# Antibody contacts on a mycobacterial ferredoxin

The target is a ferredoxin from Mycobacterium sp., a member of a family of small iron-sulfur proteins that carry electrons.

Target sequence: MSTNTAEVSVDPEICMGSGTCIAVAPELFEIGEDGTARPRQPFVEAGQQLNMAVNRCPAGAIRSALAPSP

The binder is an antibody Fv, with a heavy chain (HC) and a light chain (LC).

Starting sequences: VH: QVQLVQSGAELKKPGASVKLSCKASGYTFTDDLMSWVKQATGQGLEWIGEIVPLTDIAYYNEKFKGRATLTADKSTSTAYMELRSLRSEDSAVYFCARFETKERVYIWGTGTTVTVSS VL: DIQMTQSPSSLSASVGDRVTITCKASDHIFRELAWYQQKPGQAPRLLISGASTLQTGVPSRFSGSGTGKDYTLTISSLQPEDFATYYCQQYFRIISTFGGGTKVEIK

This is the structural model for those sequences.
Amino acid sequence: MSTNTAEVSVDPEICMGSGTCIAVAPELFEIGEDGTARPRQPFVEAGQQLNMAVNRCPAGAIRSALAPSP
Amino acid sequence: QVQLVQSGAELKKPGASVKLSCKASGYTFTDDLMSWVKQATGQGLEWIGEIVPLTDIAYYNEKFKGRATLTADKSTSTAYMELRSLRSEDSAVYFCARFETKERVYIWGTGTTVTVSS
Amino acid sequence: DIQMTQSPSSLSASVGDRVTITCKASDHIFRELAWYQQKPGQAPRLLISGASTLQTGVPSRFSGSGTGKDYTLTISSLQPEDFATYYCQQYFRIISTFGGGTKVEIK
């Protein structure tokens, strides 16, 4: 039902080394089979939790951009 | 203006518990994180843990896991740290420190002195 | 956890001296490092964030540098008010850690 989404990508080297993106936002991120952090979905609901994850995680760890309105 | 006001000094006996408070004002409490730091007299800084008030998830230094509990009350913008089974080596100043996520810096509270003596 | 080894543990210097304090992380921390000054009875004062970003109100004689595992705080011309203990902090991981501190004494 959300019309406000963001495209998210993760630098696996920074996020794997830090772990903060998963720690702050476990509903948005997961550990993949190769041990790297990744978003659970390539497009996630934009909002406070995503912003916190981007800002709390080390610089360059999470890249997000508001998706164009469909 | 942003402030972190910590509760007053505590005198406790060994085996007791203490619950310290850190009242936040001047920002949206759920936008940022809250850490707790111990400094025994004449000693360095020791990170205890950090809570995410938005999600209520907390992370702890292994040394304090099982004895420390971090909580946050969003309705009062107050963070708490409870430390159980106190011993003399728990005598210290305890700081709360807000991780301000936009600038990625810690902003420190005033500290609370806890004294544990027989 | 990432260990932070700070050196020296103490030093004595004269007013006007250049002082260098180092922190070595046990793993890469990607410049997610802060430097603090602390005087007795006070909370730590933030000097530098992000390894090299000087905070508002901090004198320009303070500077930070480093990358990877090795980081340095420099005081270019020591002043009497710089008598204090200095700490580094890595905040790269959710479990943060501090260096052991460096006590700077003015001769």

The site is largely helical and combines two stretches of the target, Ile14 to Pro26 and Gln48 to Ala59. Binder residues carry HC or LC, unprefixed residues are the target's, and numbering is sequential along each chain.

All structures and changes in binding here are predicted, and none is measured. Each design is built from the baseline, the best design so far, and compared with it.

## Around Arg56 and Ile14

The first design combines HC p.Glu50Gln, HC p.Tyr59Asp, HC p.Arg104Leu and LC p.Tyr91Leu, and is predicted to be a far worse binder than the baseline. In the baseline, HC Glu50 forms a salt bridge with Arg56, and the LC Tyr91 backbone hydrogen-bonds to the same arginine. HC Tyr59 bonds to the backbone of Ala23, and HC Arg104 to that of Asn55, Arg56 and Cys57. The variant cannot be placed reliably on the target. Losing so much polar pairing may explain this, though no single mutation can be blamed.

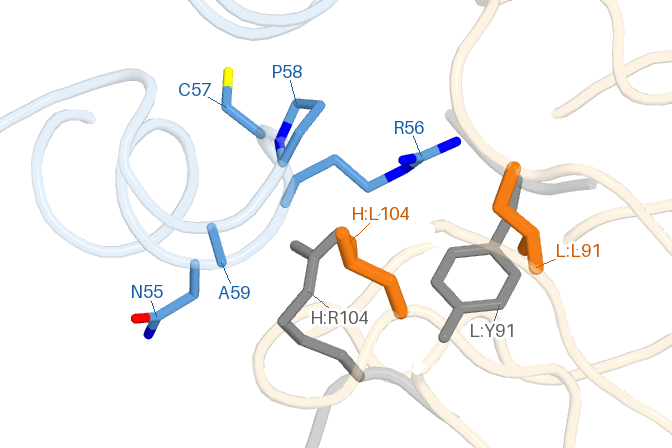
HC p.Arg104Leu and LC p.Tyr91Leu overlaid on the baseline pose near Asn55 to Ala59, with old side chains gray, new ones orange and target residues blue. The close-ups each come from a single predicted structure, whose polar contacts are dashed; the text follows the consensus of the predictions, so the two can differ.

With LC p.Phe30Arg, predicted affinity stays about where it is. Both side chains lie against Ile14. Arginine has a hydrocarbon stem beneath its charged tip, which may stand in for the ring.

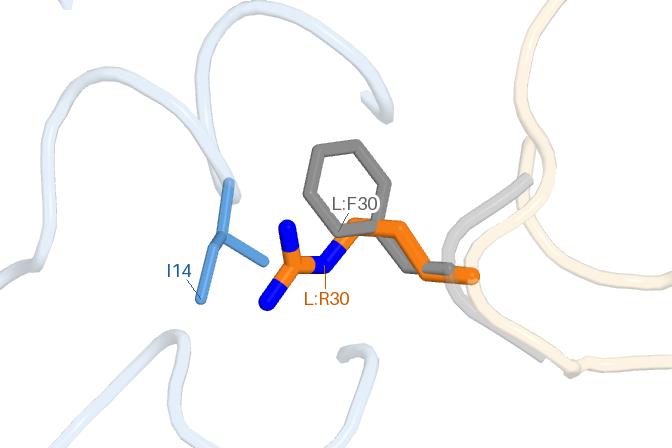
LC p.Phe30Arg beside Ile14.

Versus the baseline, HC p.Glu50Ser with LC p.Phe92Tyr is expected to bind worse. Serine has neither the charge nor the reach for the Arg56 salt bridge, and tyrosine adds a hydroxyl to a ring that rests on Gly17, Ser18 and Pro58. Either could be costly, and the new pose is too uncertain to separate them.

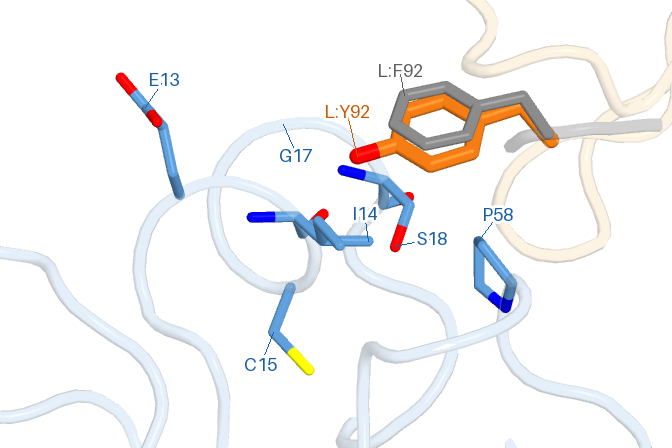
LC p.Phe92Tyr overlaid on the baseline pose near Gly17, Ser18 and Pro58.

Pairing HC p.Asp31Asn with LC p.Phe92His makes the binder less sticky toward the target in the prediction. HC Asp31 hydrogen-bonds to Gln48, which asparagine could in principle also do. Histidine is smaller and more polar than phenylalanine, so it may cover Pro58 less well, but there is no dependable structure to check.

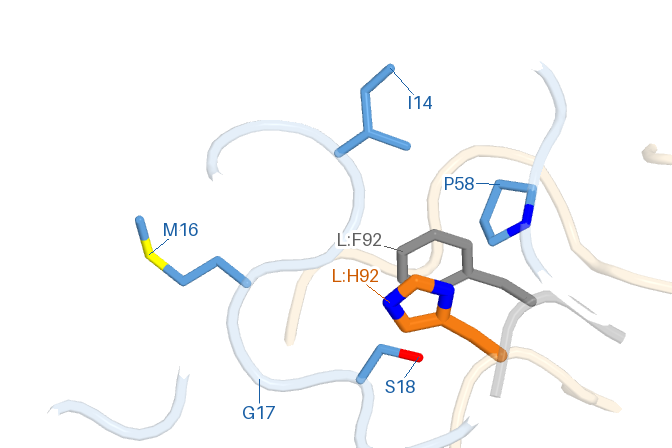
LC p.Phe92His near Gly17, Ser18 and Pro58.

## The helical faces and CDR-H3

Computed binding strength for HC p.Leu54Met, HC p.Tyr59Met, HC p.Thr101Phe and LC p.Ile94Lys together is far lower than for the baseline. Originally HC Leu54 lies across Gln48, Gln49 and Met52, HC Thr101 meets Asn55, and both HC Tyr59 and LC Ile94 touch Ala23. No clear pose emerges. A bulky ring beside Asn55 and a charge beside nonpolar Ala23 are both plausible liabilities.

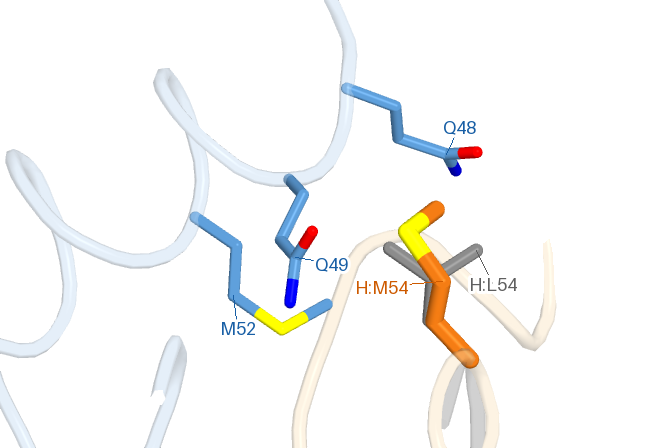
HC p.Leu54Met overlaid on the baseline pose near Gln48, Gln49 and Met52.

HC p.Val105Ile renders the binder much less potent in predicted binding. The valine has no lasting contact with the target, yet one extra methylene leaves the complex poorly defined. The contacts do not explain this.

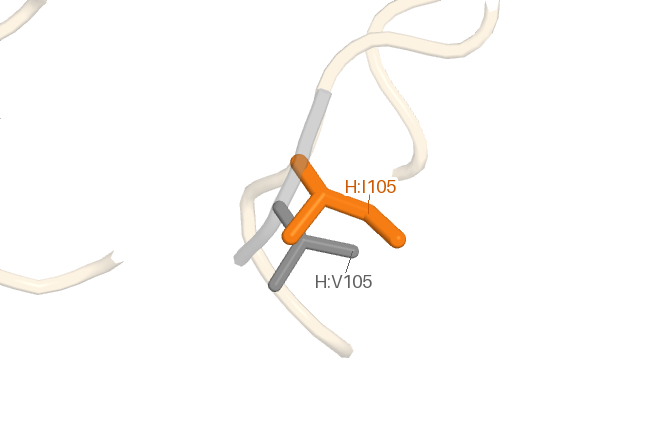
HC p.Val105Ile, with no target residue close enough to be drawn.

The HC p.Tyr106Asp variant is modelled as a far worse binder than the baseline. The tyrosine only grazes Arg56. An acid near an arginine sounds attractive, but no trustworthy pose results. Perhaps the ring supports the shape of CDR-H3.

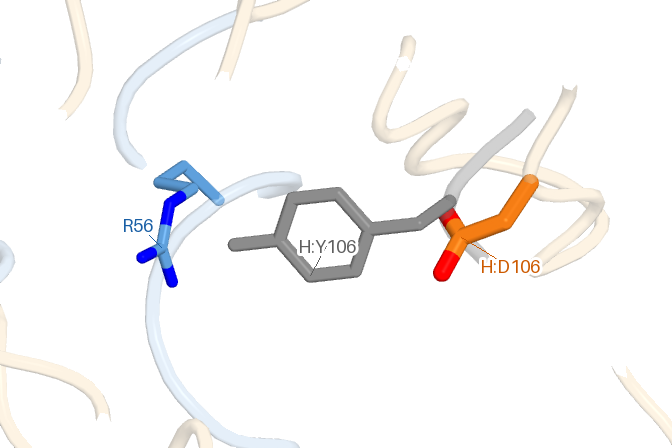
HC p.Tyr106Asp overlaid on the baseline pose near Arg56.

With HC p.Thr30Leu and HC p.Tyr59Lys, affinity is predicted to decrease. HC Thr30 bonds to Gln48 through both backbone and side chain, whereas leucine merely brushes it. Lysine keeps the packing on Ala23 but loses the bond to its backbone, and the LC Tyr91 bond to Arg56 also disappears. The loss of these hydrogen bonds may account for the decline.

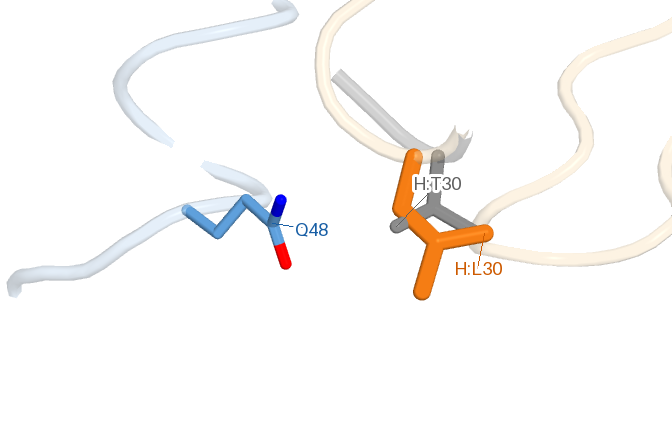
HC p.Thr30Leu beside Gln48.

## The CDR3 loops and their neighbors

Versus the baseline, HC p.Phe99Trp with LC p.Phe30Arg is predicted to bind better, and both mutations are carried forward. The new residues keep the old partners, Arg56 and Ile14 respectively. LC Glu32 gains a bond to the Ala59 backbone, while HC Thr30 loses its backbone bond to Gln48. HC Arg104 now packs against Asn55, giving up its bond to the Arg56 backbone and its close approach to that like charge.

Since LC p.Phe30Arg alone changes little, tryptophan is the likelier cause. Its broad, electron-rich ring is a natural partner for an arginine.

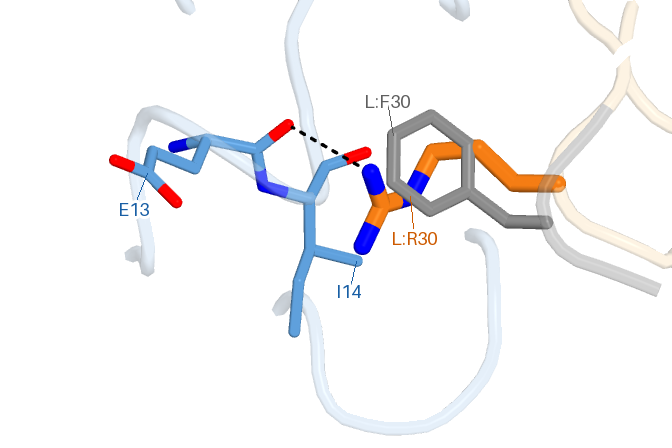
LC p.Phe30Arg near Glu13 and Ile14.

LC p.Arg93Gly makes the modelled binder stickier toward the target and joins the baseline. The arginine bonds to the Gly17 backbone and, through its own backbone, to Arg56, whereas glycine only skims Ser18 and Thr20. However, neighboring LC Ile94 gains a backbone-to-backbone bond with Ser18, HC Tyr59 reaches Val24, and HC Thr30 recovers its backbone bond to Gln48. Lost are HC Leu54 packing on Met52, the HC Tyr59 bond to Ala23 and the LC Tyr91 bond to Arg56.

Glycine's flexibility may let the loop settle against the target's main chain. A side chain can make a hydrogen bond and still be worth removing.

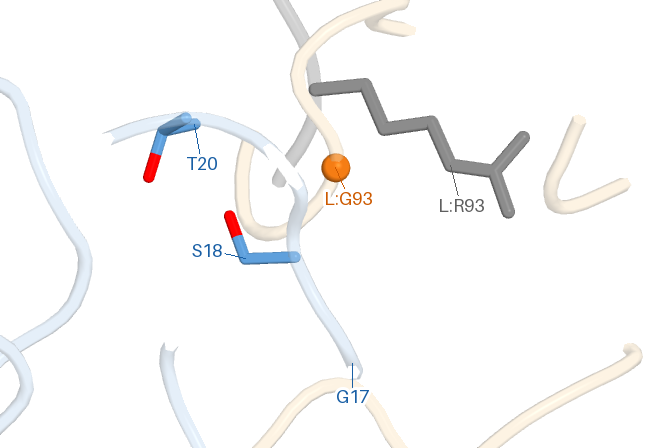
LC p.Arg93Gly near Gly17, Ser18 and Thr20.

Predicted binding strength for HC p.Asp31Gln, HC p.Tyr59Trp, HC p.Glu103Gly and HC p.Val105Ile together is higher than for the baseline, so all four are kept. HC Gln31 trades the bond to Gln48 for light contact with Gln48 and Met52, and HC Thr30 loses its backbone bond again. HC Trp59 rests on Val24, where tyrosine covers both Ala23 and Val24. HC positions 103 and 105 make no consistent target contact before or after.

Elsewhere, HC Trp99 gains a bond to the Asn55 backbone and HC Thr101 reaches Asn51. A better-seated CDR-H3 is a reasonable inference, but no one mutation earns the credit. Notice that HC p.Val105Ile, so damaging alone in the starting design, is tolerated in this setting.

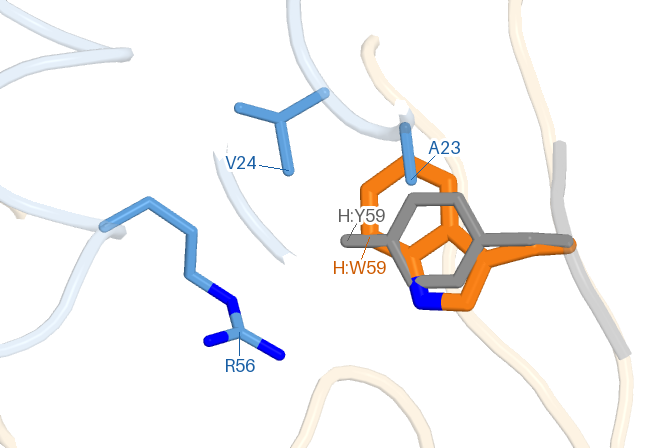
HC p.Tyr59Trp near Ala23, Val24 and Arg56.

HC p.Thr55Asn with HC p.Trp99Tyr renders the binder less potent in predicted binding. HC position 55 stays marginal, brushing Val24 as well as Gln49. HC Tyr99 still lies against Arg56 but loses both the packing and the bond at Asn55. HC Thr101 leaves Asn51, while HC Arg104 adds a bond to the Val54 backbone. The pattern suggests that tryptophan's larger ring and its NH donor matter here.

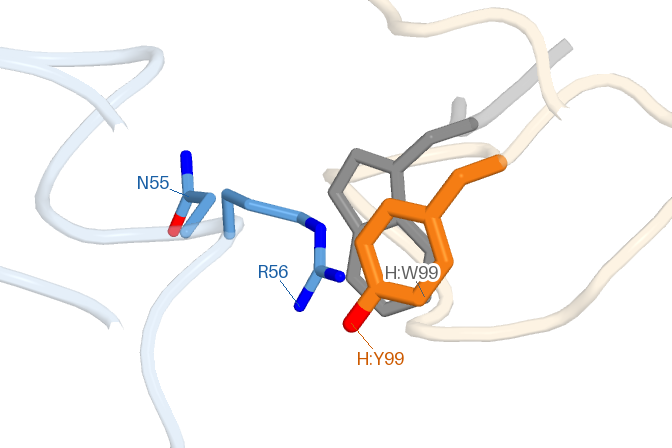
HC p.Trp99Tyr beside Asn55 and Arg56.

The variant carrying HC p.Glu50Gly, HC p.Ile57Phe, HC p.Arg104Lys and LC p.Arg30Tyr is predicted to be a far worse binder than the baseline. Glycine cannot form the Arg56 salt bridge. Lysine keeps the charge of HC Arg104 but lacks the forked group suited to bonding the backbone of both Asn55 and Cys57. The other mutations put rings where the baseline meets Pro26 and Ile14. With the pose unresolved, these explanations remain tentative.

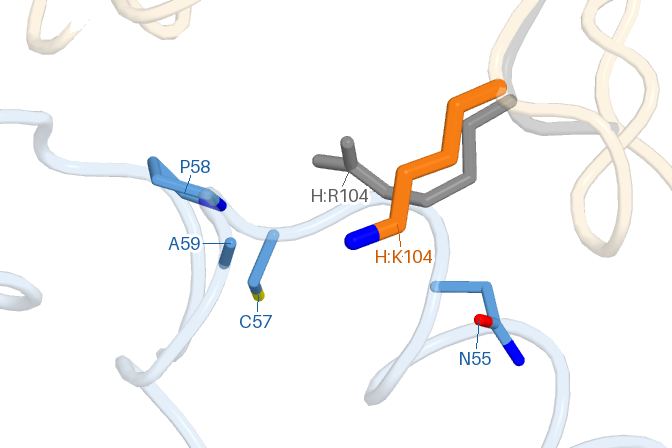
HC p.Arg104Lys overlaid on the baseline pose near Asn55, Cys57, Pro58 and Ala59.

With HC p.Thr55His and HC p.Trp99Leu, affinity is expected to fall sharply. Leucine offers neither an aromatic face for Arg56 nor a donor for Asn55, and histidine adds bulk where threonine scarcely reaches Gln49. The complex is not reliably modelled. Both replacements of HC Trp99 come with a mutation at HC position 55, so their effects remain entangled.

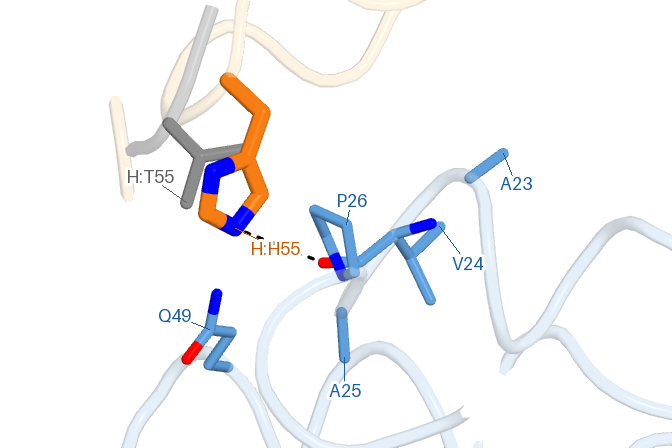
HC p.Thr55His near Val24, Pro26 and Gln49.

## The rim of the site

Versus the baseline, HC p.Gln31His with LC p.Arg30Leu is computed to bind far worse. Histidine turns a glancing contact with Gln48 into packing and a hydrogen bond, and leucine keeps the contact with Ile14. The LC Phe92 backbone gains a bond to Ser18, while HC Thr30 loses its bond to Gln48 and LC Ile94 leaves Gly19. These modest exchanges do not explain so large a drop.

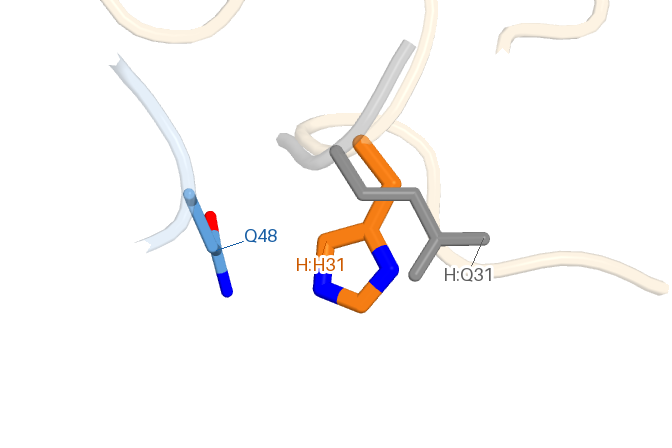
HC p.Gln31His beside Gln48.

LC p.Ile94Leu leaves the binder about as sticky as before in the prediction, and the baseline stands. Leucine keeps the backbone bond with Ser18 and the packing on Thr20 and Ala23, though the Gly19 contact and the HC Trp99 bond to Asn55 are lost. Either aliphatic shape seems to serve.

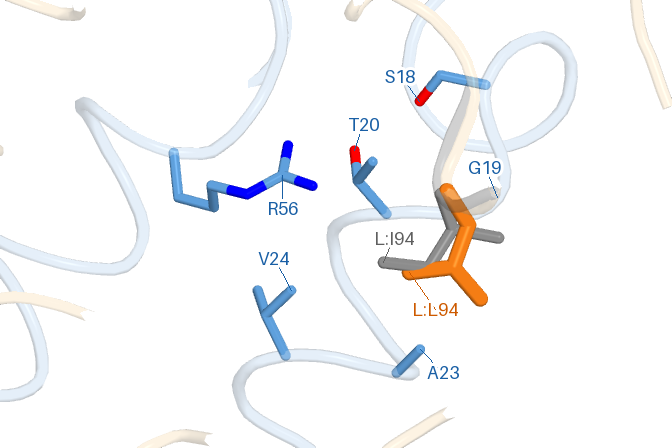
LC p.Ile94Leu near Ser18, Gly19, Thr20 and Ala23.

Predicted binding strength for HC p.Gln31Ser, HC p.Trp59Tyr, LC p.Arg30Asn and LC p.Glu32Gln together is far lower than for the baseline. The first three shrink side chains facing Gln48, Val24 and Ile14. The fourth neutralizes a residue that rests on Pro58 and bonds to the Ala59 backbone. Several weakened contacts may add up, but no credible pose is available to confirm it.

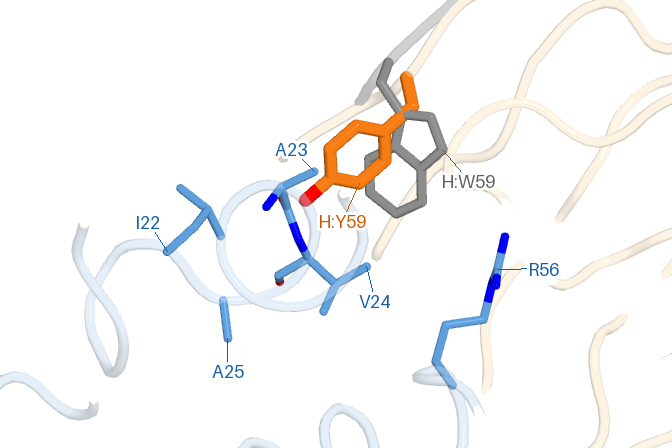
HC p.Trp59Tyr overlaid on the baseline pose near Ala23, Val24 and Arg56.

HC p.Thr28Tyr renders the binder neither more nor less potent in predicted binding, and is not kept. Threonine just grazes Gln48 and tyrosine makes no persistent contact, so this position probably lies outside the working interface.

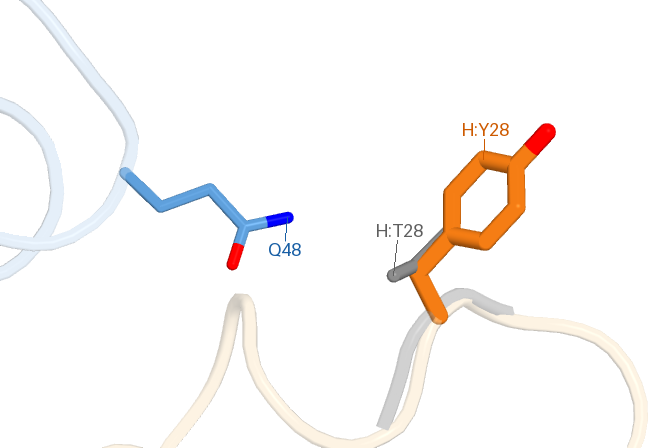
HC p.Thr28Tyr near Gln48.

## The interface as a whole

The best design is the eleventh, which has a confidently modelled interface and is predicted to bind far better than the start. It carries HC p.Asp31Gln, HC p.Tyr59Trp, HC p.Phe99Trp, HC p.Glu103Gly, HC p.Val105Ile, LC p.Phe30Arg and LC p.Arg93Gly.

Final sequences: VH: QVQLVQSGAELKKPGASVKLSCKASGYTFTQDLMSWVKQATGQGLEWIGEIVPLTDIAWYNEKFKGRATLTADKSTSTAYMELRSLRSEDSAVYFCARWETKGRIYIWGTGTTVTVSS VL: DIQMTQSPSSLSASVGDRVTITCKASDHIRRELAWYQQKPGQAPRLLISGASTLQTGVPSRFSGSGTGKDYTLTISSLQPEDFATYYCQQYFGIISTFGGGTKVEIK

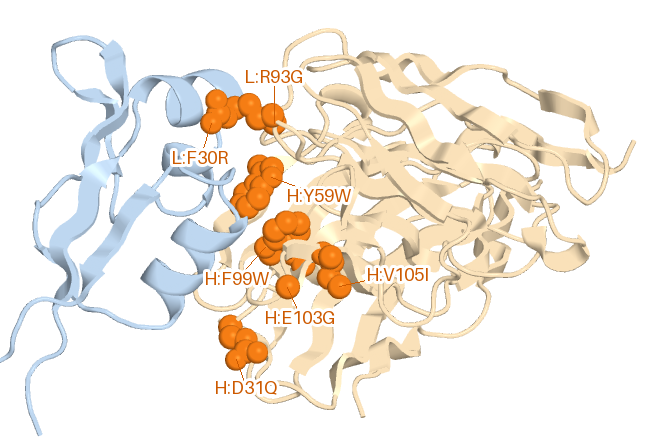
The whole final complex, with the target pale blue, the binder pale orange and side chains that differ from the start as orange spheres.

The predictions favor a binder organized around Asn55 and Arg56. It offers an acid at HC position 50, tryptophan at HC 99, and arginine at HC 104 to bond the target's backbone, although these preferences rest on combined mutations.

Around that center, the favored design sets nonpolar side chains against nonpolar patches: HC Leu33 and HC Val52 on Met52, HC Ile57 on Pro26, HC Trp59 on Val24, and LC Phe92 on Pro58. HC Thr30 and LC Glu32 supply hydrogen bonds to Gln48 and Ala59. In CDR-L3, the predictions favor glycine at LC 93, followed by isoleucine or leucine whose backbone pairs with Ser18.

They argue against removing the Arg56 salt bridge, shrinking HC Trp99, making LC Phe92 more polar or replacing HC Tyr106 with an acid. Even a conservative mutation in CDR-H3 needs checking in its own sequence context, whether or not it touches the target.